# Antibody Fv design against a cupin type-2 domain-containing protein

The target is a cupin type-2 domain-containing protein: MDIIRGRAATQHLSARSLDTFTGTVWVDPILPVTEQGHLVASVTFAPGARTFWHSHADGQILIVTSGSGWVGNADGAVETIRAGDVVWTPPGERHWHGATRGAVITHTAISLGRPQWLHEVPDSEYGPRTEPGPS

The starting Fv, numbered sequentially along each chain: VH: EVQLQQSGAELVRPGASVKLSCTASGFTFTDYYMHWVKQRPEQGLEWIGRINPSDGDTEYDPSFQGKATITADTSSNTAYLELSSLTSEDTAVYYCTRGDEETGLVMDYWGQGTSVTVSS VL: DIQMTQSPASLSASVGETVTITCRASGNIEWNLAWYQQKQGKSPQLLVYNADILEDGVPSRFSGSGSGTQYSLKINSLQPEDFGSYYCQHYLGSRRYTFGGGTKLEVK

Folding the sequences together gives this model.
């Protein structure tokens, strides 16, 4: 049994923000990536920042600790997430997550299994749809 | 039975343009990214760019910005690569290739290649 | 942007030998790596994706391995049809796809 003490204050931005993130993102690793691809990190997104589309072979859990953000999946729905919310994406589910346009979000990411990083989330897909419904 | 059939060899003059075609069969064309890859003699593979045929969205390697234009015609299941302002550096074999269903980035099927020769 | 360095550039081997080709990435590519084979005068063909998953129809004498920045393709007991060029490709993110410089595998 290994105990990893919380918040390694000396860990600074080490994110691959230009490769798999849009905008400014800070990543504080908690459990370094294992041989199986498991990772636990605290991740902070500046307003407008988000991941590329991606999936995790064994799923991903996000635990929102502060702020407001969005999560989207292949079905096209974008949902607002806030402090106290928990997001589960099943194995292989393609999704993205990040901050809203006006707020910072911080969440713990528990990423299970190897990731698949896809394409960037363009501004046209980022955020809730604004098209009016039928009248 | 996925097939990518490319147009025939081209002999062109410097300064001209050429438009290569890649006709897809055996799969739903609009469900897959289509990529173009350059291979000069004695050289490795160079990614040029890709298109999503469903919406026409493209991405290019910065070294091919302004040189290459990728389009697709969903009515004929055909992707195109247009090369402009040809120079001897453009003499190469050009491949079209399909991105895989899961990522769109792994190139699971390749056309036979089209040879382009730029001669003065 | 992440660059791929592939080694060796050329390799001579005999039928029945085991060979290994290596690709190094300038940053962590998280298993987002494919291998392609190109026989003389032919188009490339996918061999391996996700670092270690064989494409359907690829013989089991091929295997991929690696993690982080370092990846390898191993060919056990070379057959005559295995000679040709091999390329790695990272596909981390959608901004750029980077091929390695290639390895030419020649009969000794």

All structures and outcomes here come from computation, and none has been measured.

## Round 1

The substitutions are heavy Y33→L and light N50→D. Heavy Y33 grazes target H119, while light N50 hydrogen-bonds to target Q116 and makes a backbone hydrogen bond to R114. Introducing the pair leaves predicted affinity about the same, so the starting Fv remains the working design.

Heavy L33 has no stable contact, and light D50 keeps only the backbone bond, suggesting that the bond to target Q116 contributes little.

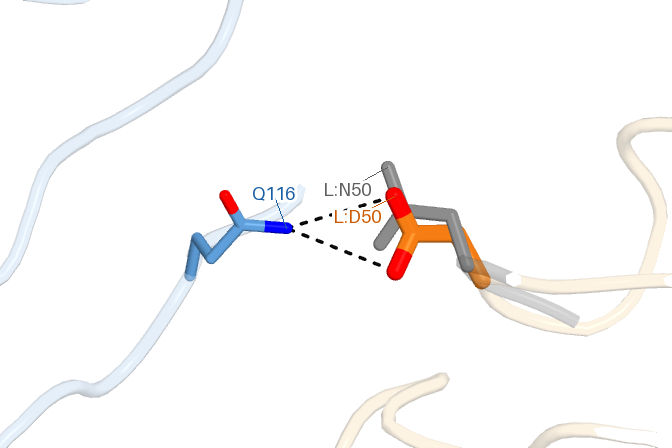
Light N50→D, with the old side chain gray, the new one orange and target Q116 blue. Dashes in these pictures mark polar contacts in a single prediction; the text follows the consensus of the predictions, so the two can differ.

## Round 2

Light L92→P and G93→L alter CDR-L3, where L92 rests against target T20 and W117, and G93 brushes target D19, F52, W117 and L118. The prediction is unfavorable, and both are dropped.

The variant cannot be placed reliably on the target. Adding proline and removing glycine both restrict the backbone, which may distort the loop.

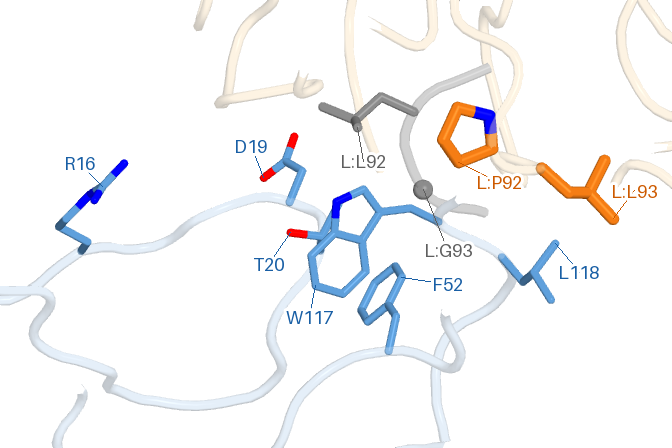
Light L92→P and G93→L with target R16, D19, T20, F52, W117 and L118.

## Round 3

This round combines heavy Y33→F, heavy E102→D and light N32→S. Heavy Y33 grazes target H119, heavy E102 makes a backbone hydrogen bond to target R94, and light N32 skims target P115, Q116 and W117. The predicted outcome is a gain of affinity, and all three enter the working design.

Heavy D102 keeps the bond and adds a salt bridge to target R94, while the other two make no lasting contact. The shorter acid may position its charge better, though its effect is not isolated.

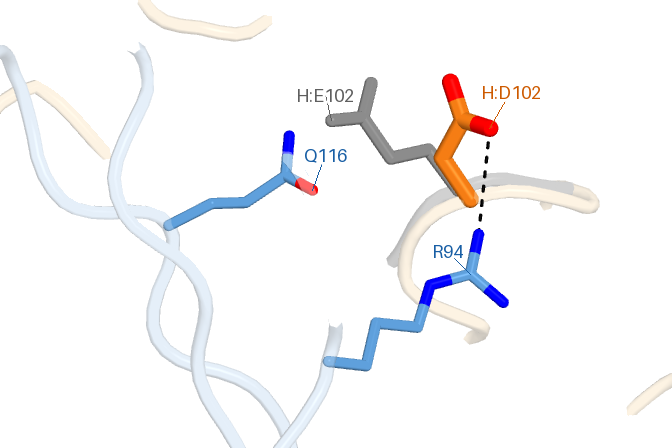
Heavy E102→D with target R94 and Q116.

## Round 4

Heavy M107→L and light Y91→F replace residues that have no consistent target contact. With them, the binder is expected to bind more readily, and both are carried forward.

Light F91 just reaches target W117, and heavy L107 remains off the interface. These contacts do not explain the gain.

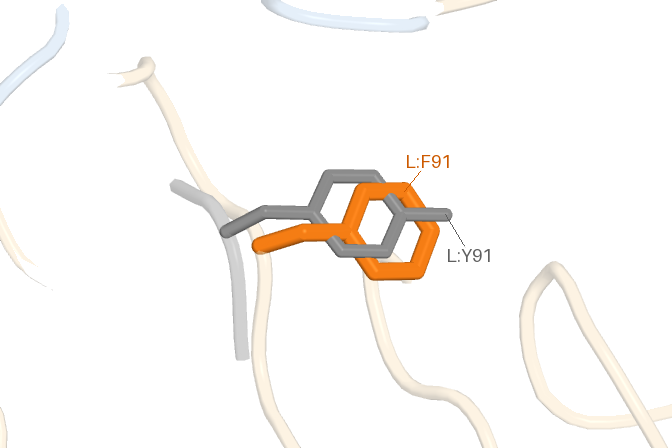
Light Y91→F, with no target residue close enough to draw.

## Round 5

The substitutions are heavy T103→V and light G93→M. Heavy T103 lies against target Q116 and L118, and light G93 brushes target D19, F52, W117 and L118. Introducing them sharply lowers predicted affinity, and neither is kept.

No dependable binding geometry emerges. As in round 2, light 93 gains a side chain where there may be no room, although the valine could also contribute.

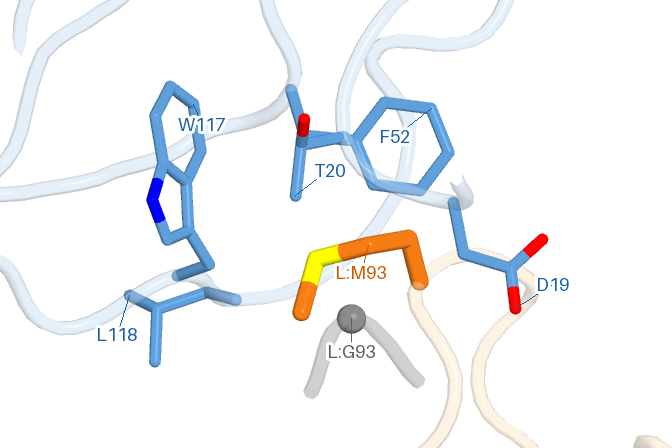
Light G93→M, laid onto the earlier design's pose, with target D19, T20, F52, W117 and L118.

## Round 6

Heavy F33→Y accompanies light W31→F. Heavy F33 has no stable contact, whereas light W31 sits against target V33, G37, R114 and P115. The prediction is strongly unfavorable, and the working design stands.

The modelled placement is uncertain. Since heavy Y33 merely restores a starting residue, the likelier cause is the loss of tryptophan's broad ring surface.

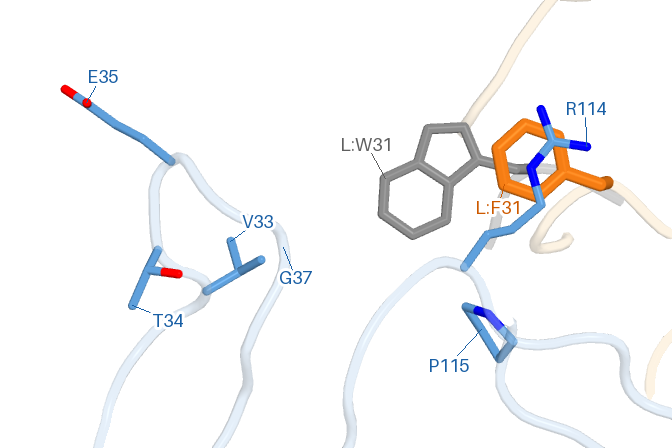
Light W31→F with target V33, T34, E35, G37, R114 and P115.

## Round 7

Light G93→F and S94→R replace the glycine near target D19, F52, W117 and L118 and the serine resting on target H119. The predicted outcome is a large loss of affinity, so both are discarded.

Light F93 meets target F52, L118 and H119. Light R94 contacts target D19 and F52 and hydrogen-bonds to the backbone of L18 and F21. However, light R95 loses its salt bridge to target E120, so the added bulk may displace an interaction worth more than the new ones.

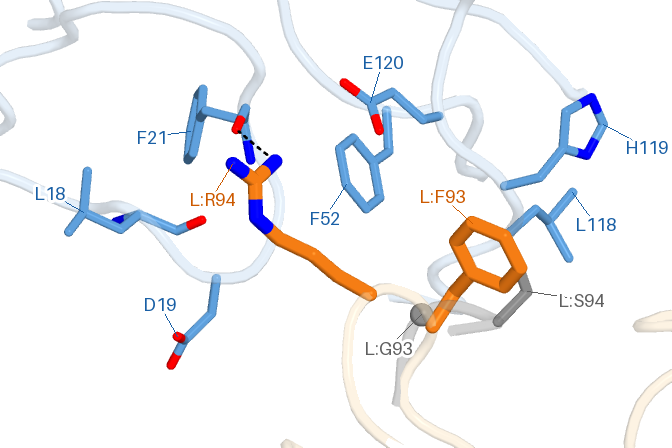
Light G93→F and S94→R, with the old binder laid onto the new pose, near target L18, D19, F21, F52, L118, H119 and E120.

## Round 8

Light G93→L changes the same lightly contacting glycine, and light R95→F replaces the salt-bridge partner of target E120. The binder is now expected to bind much less readily, and the working design is unchanged.

Light L93 lies against target D19 and F52, while light F95 finds no regular partner. The bridge from heavy D102 to target R94, which comes and goes between models, reappears. It apparently cannot offset the lost charge, crowding at light 93, or both.

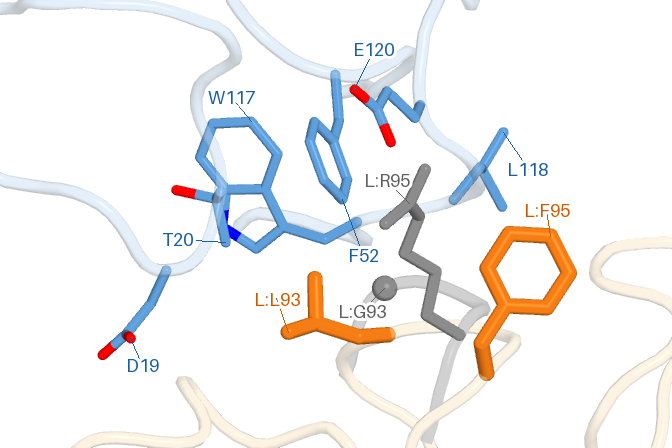
Light G93→L and R95→F with target D19, T20, F52, W117, L118 and E120.

## Round 9

The substitutions are light E30→D and R96→S. Light E30 forms a salt bridge with target R16, rests on P115 and W117, and hydrogen-bonds to W117; light R96 has no stable contact. Introducing the pair lowers predicted affinity, and it is set aside.

Light D30 keeps the hydrogen bond and target P115 but loses the bridge and the W117 packing, perhaps through shorter reach. Light S96 stays unengaged, and heavy T103 loses its packing with target L118.

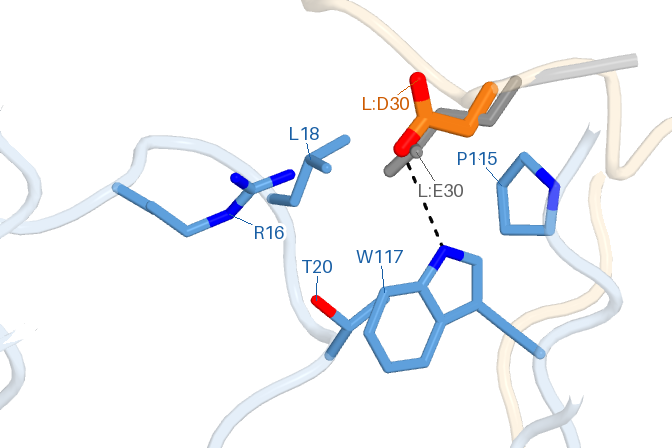
Light E30→D with target R16, L18, T20, P115 and W117.

## Round 10

Light E30→S, W31→E and S94→N come together. Light E30 engages target R16, P115 and W117, light W31 covers target V33, G37, R114 and P115, and light S94 touches target H119. The prediction is strongly unfavorable, and none is retained.

The complex cannot be modelled with confidence. Removing two neighboring CDR-L1 contact residues is a plausible cause, though the three effects cannot be separated.

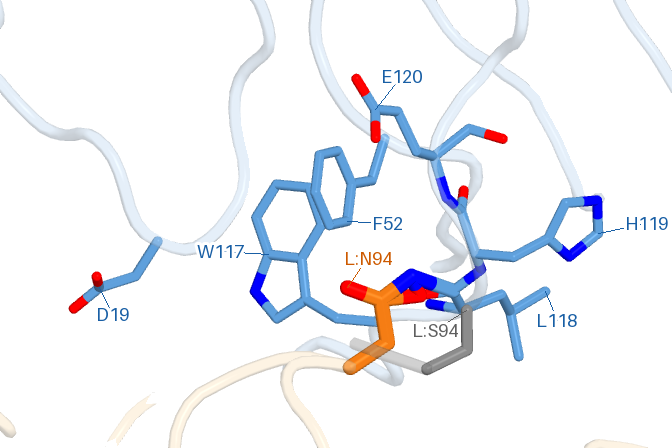
Light S94→N with target D19, F52, W117, L118, H119 and E120.

## Round 11

Heavy L105→W replaces a leucine grazing target W117, and light R95→K replaces the arginine paired with target E120. The predicted outcome is a loss of affinity, so the working design stands.

Heavy W105 makes no lasting contact, and light K95 lies against target D19 without bridging to E120. Heavy D102 regains its bridge to target R94. Positive charge alone may be insufficient at light 95, where arginine offers more reach and hydrogen-bond donors.

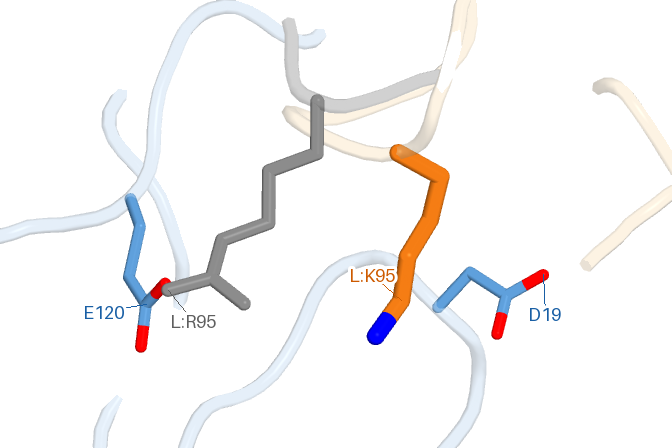
Light R95→K with target D19 and E120.

## Round 12

Light F91→L changes a residue that only skims target W117, and light R96→S one with no consistent contact. The binder is now expected to bind less readily, and both are dropped.

Neither new residue holds the target. Heavy D102 bridges to target R94 and light L92 gains target D19, but heavy T103 loses target L118. That loss also accompanies light R96→S in round 9, hinting that this arginine supports the loops indirectly.

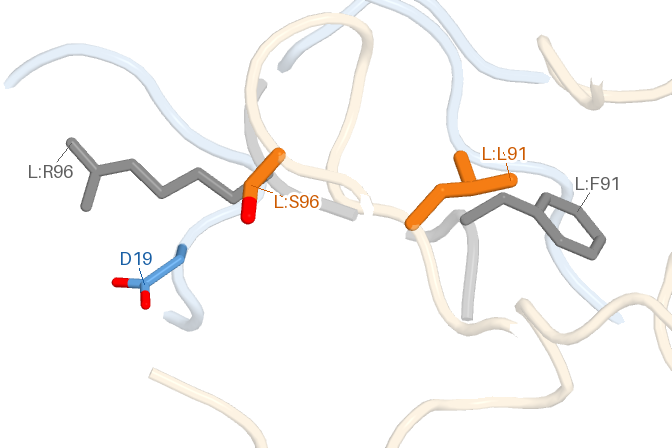
Light F91→L and R96→S with target D19.

## Round 13

The substitutions are heavy Y32→N and light N50→F. Heavy Y32 has no stable contact, and light N50 makes a backbone hydrogen bond to target R114. Introducing them raises predicted affinity, and both join the working design.

Light F50 trades that bond for packing against target Q116, while heavy N32 stays unengaged. Heavy D102 recovers its bridge to target R94, and light E30 loses target P115. The ring may cover this strand better than asparagine, though the pair shares the credit.

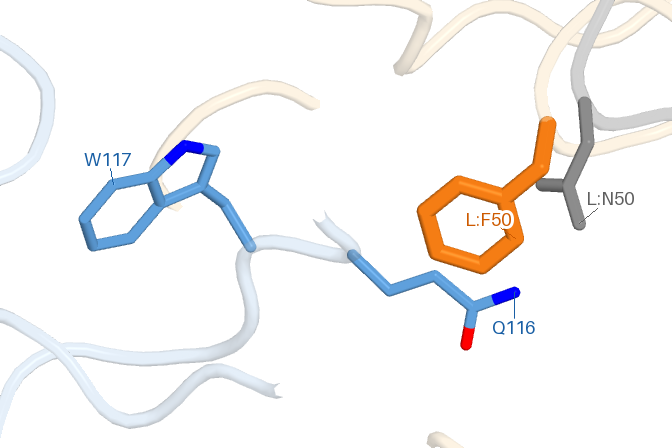
Light N50→F with target Q116 and W117.

## Round 14

Heavy T103→V is paired with light L92→V. Heavy T103 rests on target L118, and light L92 on target T20 and W117. The prediction is favorable, and both are carried forward.

Heavy V103 only brushes target R94, L118 and H119, while light V92 meets target D19. Light F50 gains packing with target L118, and light R95 with target E120, so the loops may seat more closely. The valine's acceptance here also points to light G93→M as the problem in round 5.

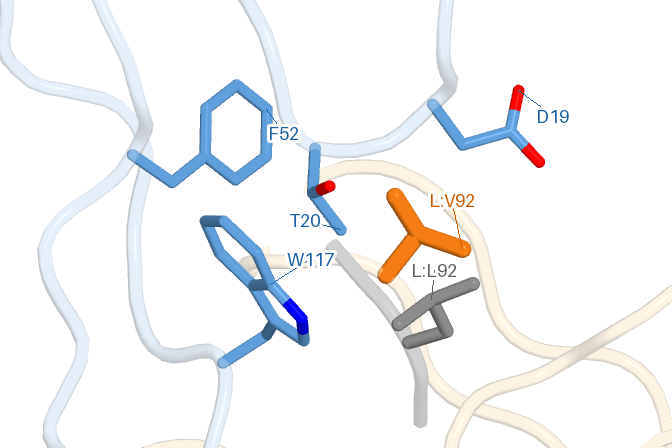
Light L92→V with target D19, T20, F52 and W117.

## Round 15

Light E30→F replaces a residue that contacts and hydrogen-bonds to target W117, and light F50→M replaces the ring over target Q116 and L118. The predicted outcome is a large loss of affinity, and neither is kept.

The binder shifts. Light F30 meets target V33 and P115, light W31 picks up target V33, light M50 keeps only target Q116, and light R95 loses its packing with target E120. The new hydrophobic contacts seem a poor exchange for the grip on target W117 and L118.

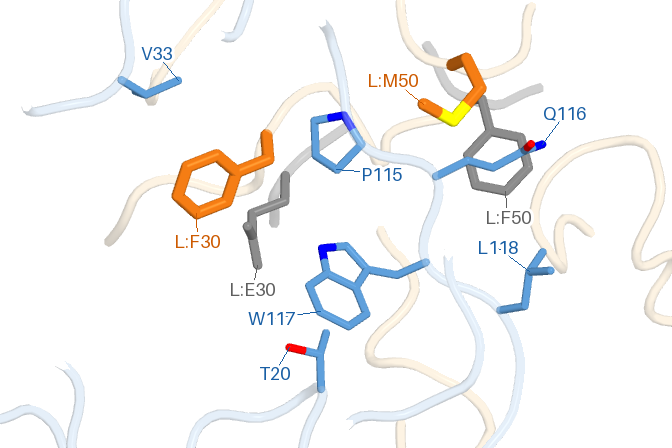
Light E30→F and F50→M with target T20, V33, P115, Q116, W117 and L118.

## Round 16

The substitutions are light S94→G and R95→Y. Light S94 grazes target H119, while light R95 lies against target F52 and E120 and forms a salt bridge with the latter. The binder is now expected to bind far less readily, so the working design stands.

Neither replacement keeps a stable contact, and light F50 loses target L118. The missing arginine is the likeliest cause, though glycine may also loosen the loop.

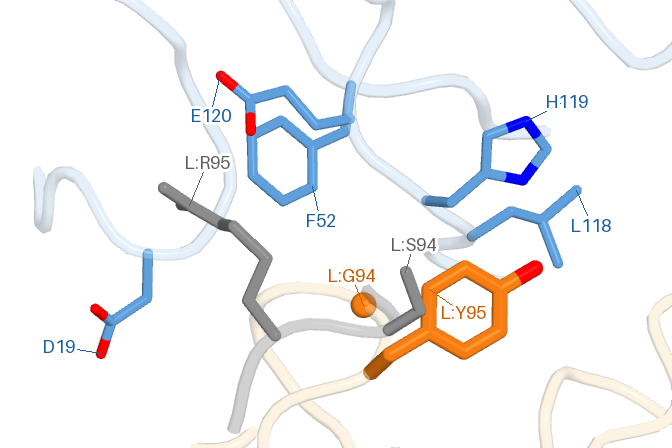
Light S94→G and R95→Y with target D19, F52, L118, H119 and E120.

## The final design and what the target favors

The best design is the one from round 14: VH: EVQLQQSGAELVRPGASVKLSCTASGFTFTDNFMHWVKQRPEQGLEWIGRINPSDGDTEYDPSFQGKATITADTSSNTAYLELSSLTSEDTAVYYCTRGDEDVGLVLDYWGQGTSVTVSS VL: DIQMTQSPASLSASVGETVTITCRASGNIEWSLAWYQQKQGKSPQLLVYFADILEDGVPSRFSGSGSGTQYSLKINSLQPEDFGSYYCQHFVGSRRYTFGGGTKLEVK

It carries heavy Y32→N, Y33→F, E102→D, T103→V and M107→L, and light N32→S, N50→F, Y91→F and L92→V. Its interface is modelled confidently, and its predicted binding is far better than that of the starting Fv.

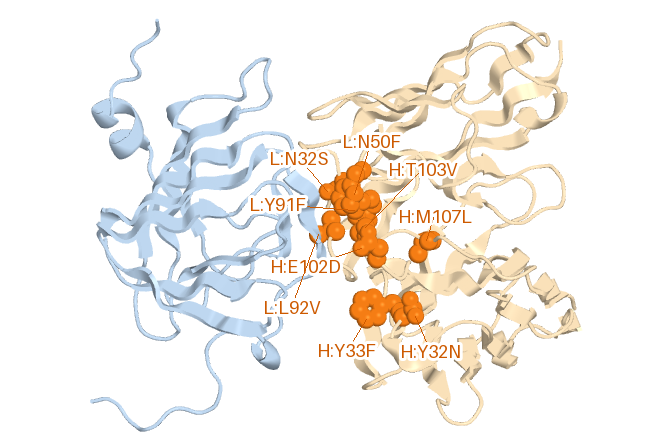
The whole final complex, with the target pale blue, the binder pale orange and side chains that differ from the start as orange spheres.

The predictions favor a binder that covers the target strand from P115 to H119 and pairs with the charges around it. The salt bridges join light R95 to target E120, light D52 to target R114, and heavy D102 to target R94. Along the strand, the preferred residues are glutamate at light 30 for target W117, tryptophan at light 31 for target R114 and P115, and phenylalanine at light 50 for target Q116 and L118. Modest aliphatic side chains complete the interface, with heavy L105 on target L118 and light V92 on target D19.

Because substitutions always come in groups, preferences at single positions remain inferences. Every variant that enlarges light G93 or replaces light E30, W31, S94, R95 or R96 has lower predicted affinity, even with conservative changes such as light E30→D, W31→F and R95→K. The predictions favor preserving those residues and avoiding extra bulk at light 93 and 94, even when it brings new contacts.